Fitting a nanobody to a bacterial response regulator

A surface that mixes acidic side chains with exposed hydrocarbon poses a double problem: a binder has to cover the nonpolar parts without stripping water from charges it cannot pair. The site on this target, a response regulator from Acetobacteraceae (possibly one domain of it), was such a surface. Its helices, strands and loops set glutamates, an aspartate and an arginine among leucine, valine, isoleucine and alanine side chains.

The target sequence was: MANHGSNTGHRPLKVLVVEDELLIADYLGQVIEDAGHEVAGIAPTVAAALRILDGETVDLVSLDVKLPGGADGVDLAGMLRARGGPPFLFVTGSGDPAFRARCEATGPLAILQKPVSPSALTAVLASAARGAERQEESGPSGSPPRDACG

The starting nanobody was: QVQLQESGGGLEQAGDSLRLSCAASGLTVEFHLMGWFRQAPGKEREFVAYISAFDGSTYYTNSVKGRFTISRDNAKNTVYLQMNSLKPEDTAVYYCARARFFTGLVSPEGYRYWGQGTQVTVSS

Residues are numbered sequentially along each chain, not by an antibody convention. The structures and binding effects described here, however plausible, were computed rather than measured. Each round mutated the parent sequence, meaning the best design up to that point.

In our computational screen, valine in place of Arg100 was predicted to leave binding about unchanged. Arg100, in the binder's third binding loop (CDR3), had only grazed the target's Glu33, whereas valine rested against the target's Val39. The binder's Phe31 also gained contact with target Gly55, and its Arg98 gained a hydrogen bond to the Val39 backbone. These additions brought no clear advantage, and the parent sequence was kept.

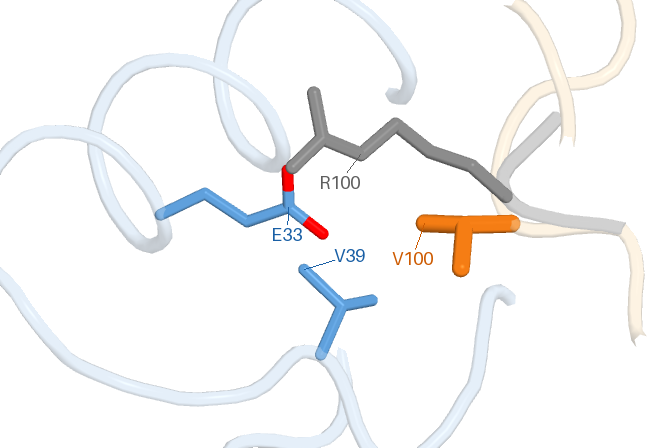
Valine (orange) in place of Arg100 (gray), with target Glu33 and Val39 in blue and the old binder laid onto the new pose. Each close-up shows one of several predicted models, with close polar atoms joined by dashes; the description keeps to bonds found in a majority of the models.

In the variant with tyrosine in place of Phe31 and serine in place of Thr103, predicted recognition of the target was poorer. Phe31, in the first binding loop (CDR1), had lain against target Ile52 and Glu56, while Thr103 in CDR3 had hydrogen-bonded to target Asp26 through both backbone and side chain. The variant could not be placed reliably on the target, and neither mutation could be blamed alone. Both were dropped.

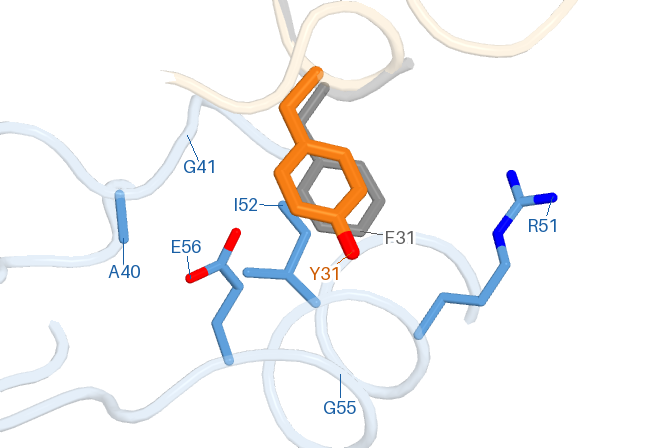
Tyrosine in place of Phe31, with target Arg51, Ile52, Gly55 and Glu56.

Swapping in lysine in place of Phe101 was predicted to make the nanobody a far weaker binder. This CDR3 ring had covered Asp26 and Gln30 on a target helix. A positive charge near an aspartate might seem attractive, but no dependable binding geometry emerged. Possibly the amine would have lost water without finding a well-placed partner. Phe101 stayed.

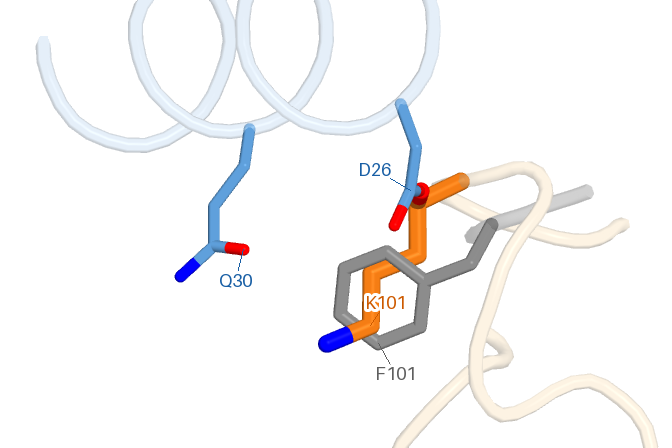
Lysine in place of Phe101, with target Asp26 and Gln30.

Histidine in place of Phe31 was predicted to weaken binding. The phenyl ring had touched target Ile52 and Glu56, while the histidine variant's position remained uncertain. Histidine keeps a flat ring but adds polar nitrogens, which probably suited the hydrocarbon of Ile52 less well. The mutation was discarded.

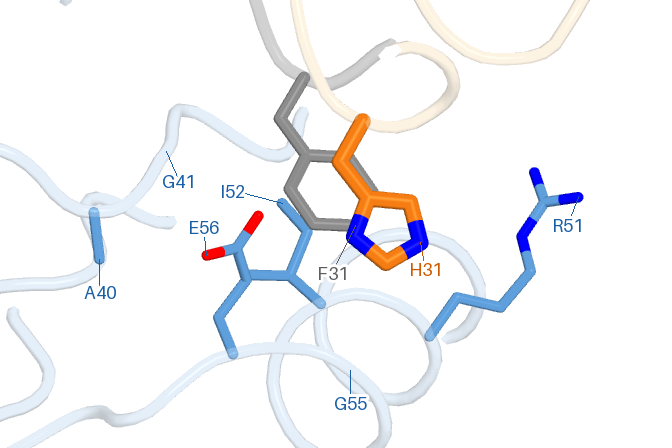
Histidine in place of Phe31, with target Arg51, Ile52, Gly55 and Glu56.

With alanine in place of Thr28, modelled recognition was poorer. This CDR1 threonine had hydrogen-bonded to Glu56 in a target loop. Alanine still touched Glu56 and bonded to it through the backbone, so the contacts explained little, though a lone methyl group may have offered too little bulk. The parent sequence kept Thr28.

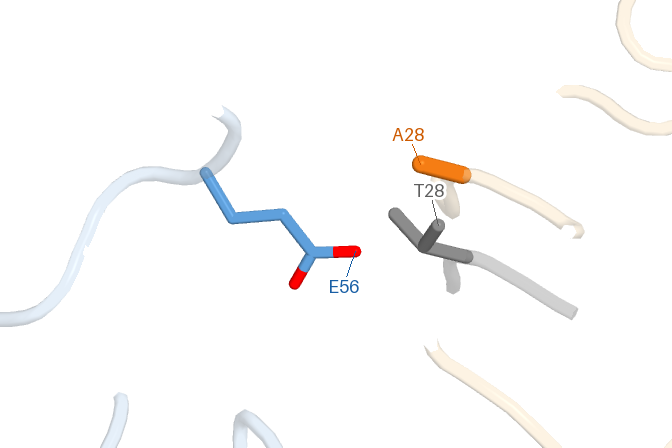
Alanine in place of Thr28, with target Glu56.

Putting arginine in place of Phe31 left a far weaker binder in the prediction. The ring's contacts with target Ile52 and Glu56 gave way to a complex too uncertain to interpret. The cost of bringing a charge against isoleucine plausibly outweighed any attraction to the glutamate, and arginine was not retained.

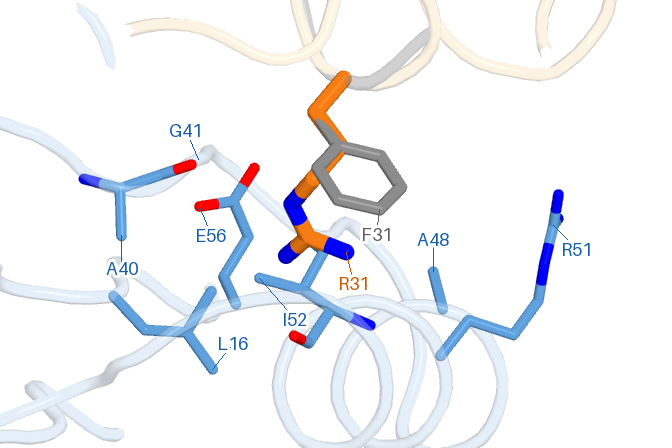
Arginine in place of Phe31, with the variant laid onto the earlier design's pose beside target Ala48, Arg51, Ile52 and Glu56.

In the screen, isoleucine in place of Thr28 was predicted to leave binding much as it was. Isoleucine gave up the side-chain hydrogen bond to target Glu56, but lay against Gly55 and Glu56 and bonded to the latter through its backbone. Taken with the alanine result, this suggested that branched bulk could serve without a hydroxyl. The parent sequence stood.

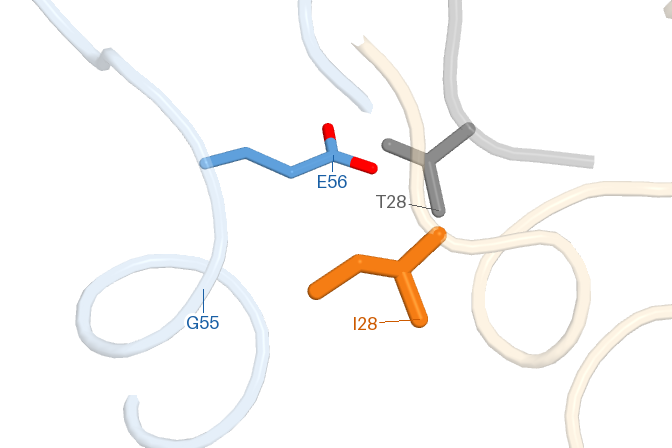
Isoleucine in place of Thr28, with target Gly55 and Glu56.

In the variant with glycine in place of Phe101, predicted recognition was essentially intact. Glycine only brushed target Asp26 and Ile42, where the ring had covered Asp26 and Gln30. The ring therefore seemed dispensable, implying that lysine had suffered from what it introduced more than from what it removed. With no gain, glycine was not carried forward.

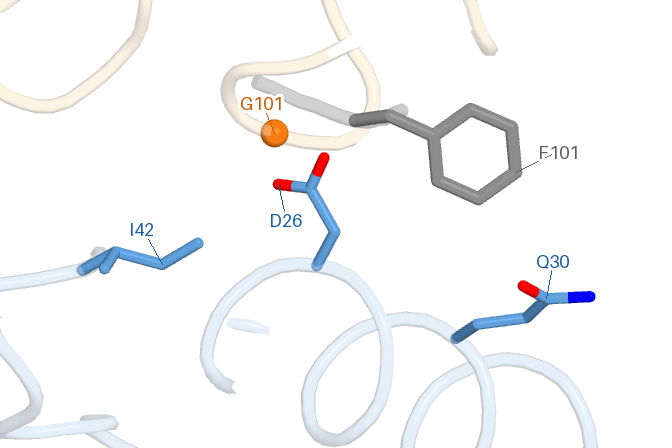
Glycine in place of Phe101, with target Asp26, Gln30 and Ile42.

Introducing lysine in place of Phe31 gave a far weaker predicted binder. No trustworthy arrangement replaced the ring's packing against target Ile52 and Glu56. The resemblance to arginine strengthened the inference that this spot tolerated positive charge badly, and the parent sequence was unchanged.

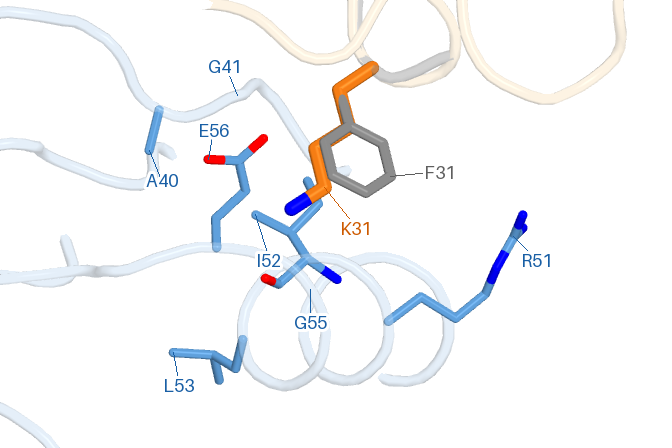
Lysine in place of Phe31, with the variant laid onto the earlier design's pose beside target Arg51, Ile52, Gly55 and Glu56.

Methionine in place of Phe31 was predicted to strengthen binding. It kept the contact with target Ile52 and leaned on Arg51 instead of Glu56, which the binder's His32 now touched. Elsewhere, binder Phe54 lost contact with Ile52, and binder Arg112 lost its salt bridge to target Glu33. A flexible, nonpolar chain may have fitted this helix better than a rigid ring, without the charge that accompanied lysine's flexibility. This variant became the parent sequence.

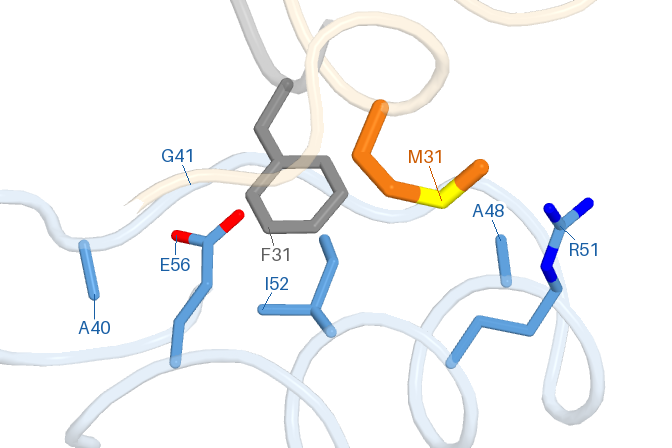
Methionine in place of Phe31, with target Ala48, Arg51, Ile52 and Glu56.

In the variant with leucine in place of Phe101 and tyrosine in place of Phe102, computed recognition was better. In the Met31 parent, Phe101 had spread across target Asp26, Gly29, Gln30, Glu33 and Val39, whereas leucine confined itself to Gly29 and Val39. Tyrosine preserved Phe102's contact with target Leu22 and its backbone hydrogen bond to Asp26, but no longer reached Ile42. Binder Thr103 also lost a hydrogen bond to Asp26.

Withdrawing hydrocarbon from the acidic residues may have helped, but the contacts did not settle the cause, and neither mutation could be credited alone. Both entered the parent sequence.

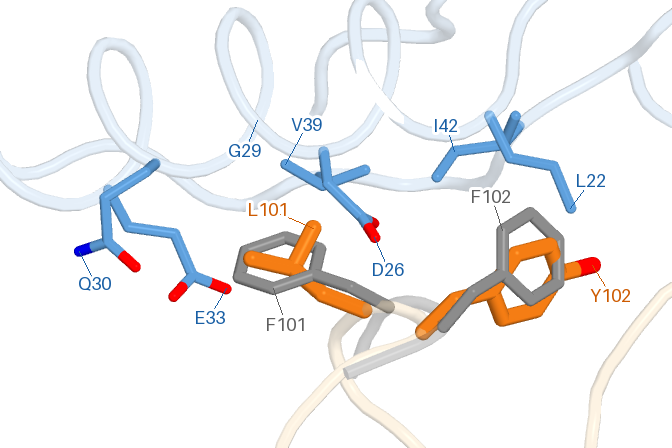
Leucine in place of Phe101 and tyrosine in place of Phe102, with target Leu22, Asp26, Gly29, Gln30, Glu33, Val39 and Ile42.

Swapping in arginine in place of His32 was predicted to leave a far weaker binder. This CDR1 histidine had both rested against target Glu56 and hydrogen-bonded to it, while the arginine variant found no convincing placement. Although its charge complemented glutamate, arginine may have been too long for the space. His32 was kept.

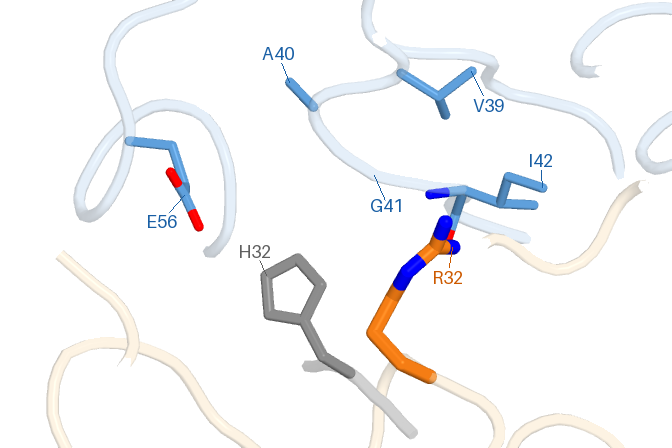
Arginine in place of His32, with target Val39, Ala40, Gly41, Ile42 and Glu56.

In the screen, lysine in place of Thr28 together with isoleucine in place of Arg98 was predicted to weaken binding greatly. Thr28's backbone had bonded to target Glu56, and Arg98 in CDR3 had hydrogen-bonded to the backbone of target Val39 and Ala40. An isoleucine side chain cannot donate such bonds, but the modelled complex was unreliable, and either mutation could have caused the loss. Neither was adopted.

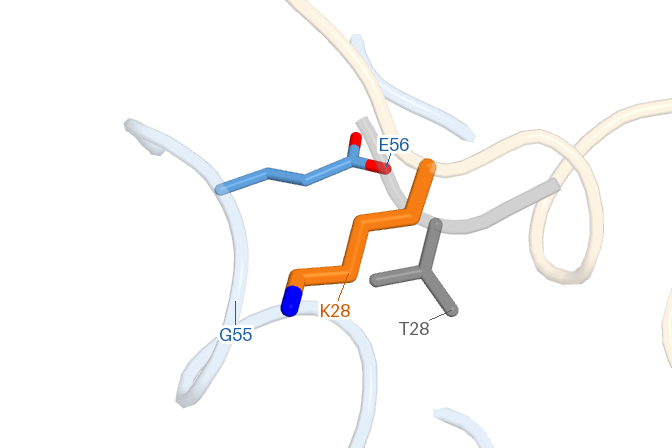
Lysine in place of Thr28, with target Gly55 and Glu56.

With aspartate in place of Glu30, predicted recognition was better. Both acids formed a salt bridge from CDR1 to target Arg51, and binder Leu101 now also touched target Gln30. Being one methylene shorter, aspartate may have held the same charge pair with less flexibility to surrender, or let the binder sit a little differently. Asp30 joined the parent sequence.

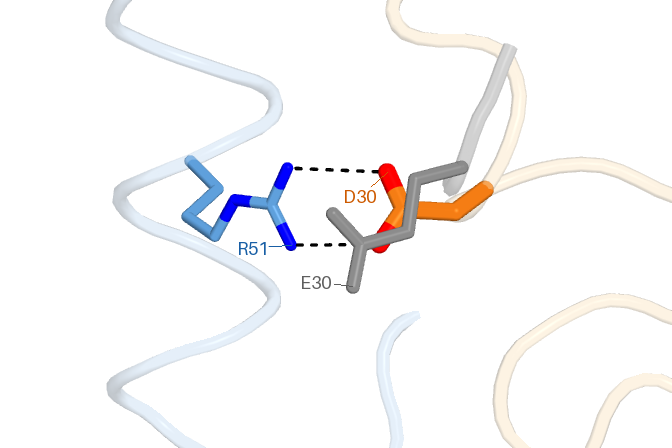
Aspartate in place of Glu30, with target Arg51.

Putting threonine in place of the binder's Gly26 gave a far weaker binder in the model. This CDR1 glycine had only skimmed target Gly55 and Glu56, and the variant had no credible bound arrangement, so contacts did not account for the loss. Glycine may have permitted a backbone shape or close approach that threonine could not. It was retained.

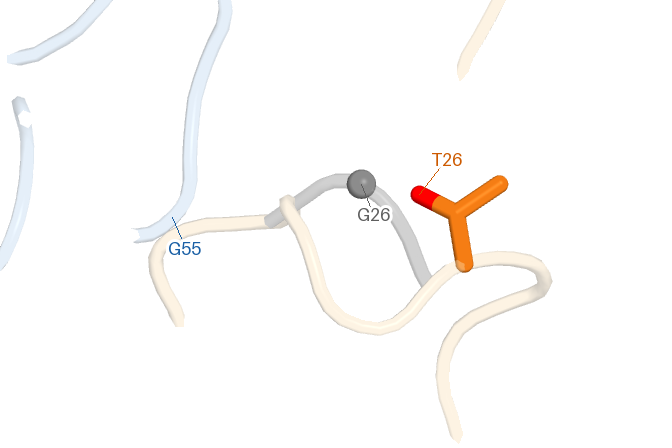
Threonine in place of the binder's Gly26, with target Gly55.

The best design overall carried Asp30, Met31, Leu101 and Tyr102. It was predicted to bind far better than the starting nanobody, and its interface was modelled with confidence.

Its sequence was: QVQLQESGGGLEQAGDSLRLSCAASGLTVDMHLMGWFRQAPGKEREFVAYISAFDGSTYYTNSVKGRFTISRDNAKNTVYLQMNSLKPEDTAVYYCARARLYTGLVSPEGYRYWGQGTQVTVSS

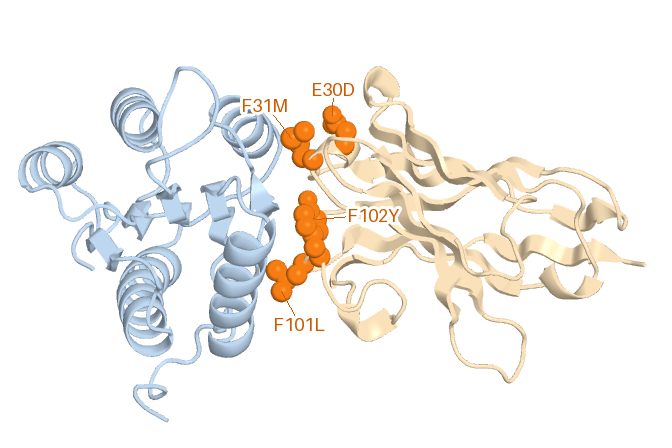
The whole final complex, with the target pale blue, the binder pale orange and the side chains that differ from the start as orange spheres.

In CDR1, the predictions favored a short acid at binder position 30 to pair with target Arg51, and a flexible, nonpolar side chain at 31 against target Ala48, Arg51 and Ile52. They also favored keeping glycine at 26, a branched residue at 28 and histidine at 32, the latter two engaging target Glu56. Nearby, the binder's Phe54 covered target Pro44 and Ala48, although it was never varied.

In CDR3, the favored pair was Leu101, over target Gly29, Gln30 and Val39, and Tyr102, against target Leu22 with its backbone bonded to Asp26. Binder arginines met the target's acids in the final model: Arg98 paired with Glu38 while bonding to the Val39 and Ala40 backbone, and Arg100 and Arg112 paired with Glu33. None was individually shown to be essential, and Arg100 had been replaceable in the starting design.

The predictions disfavored polar or positive side chains at binder position 31, lysine at 101, arginine at 32, alanine at 28 and threonine at 26. Acidic as this site was, every variant that introduced a lysine or arginine was predicted to bind far more weakly, while the gains came from reshaping side chains and largely preserving their chemistry.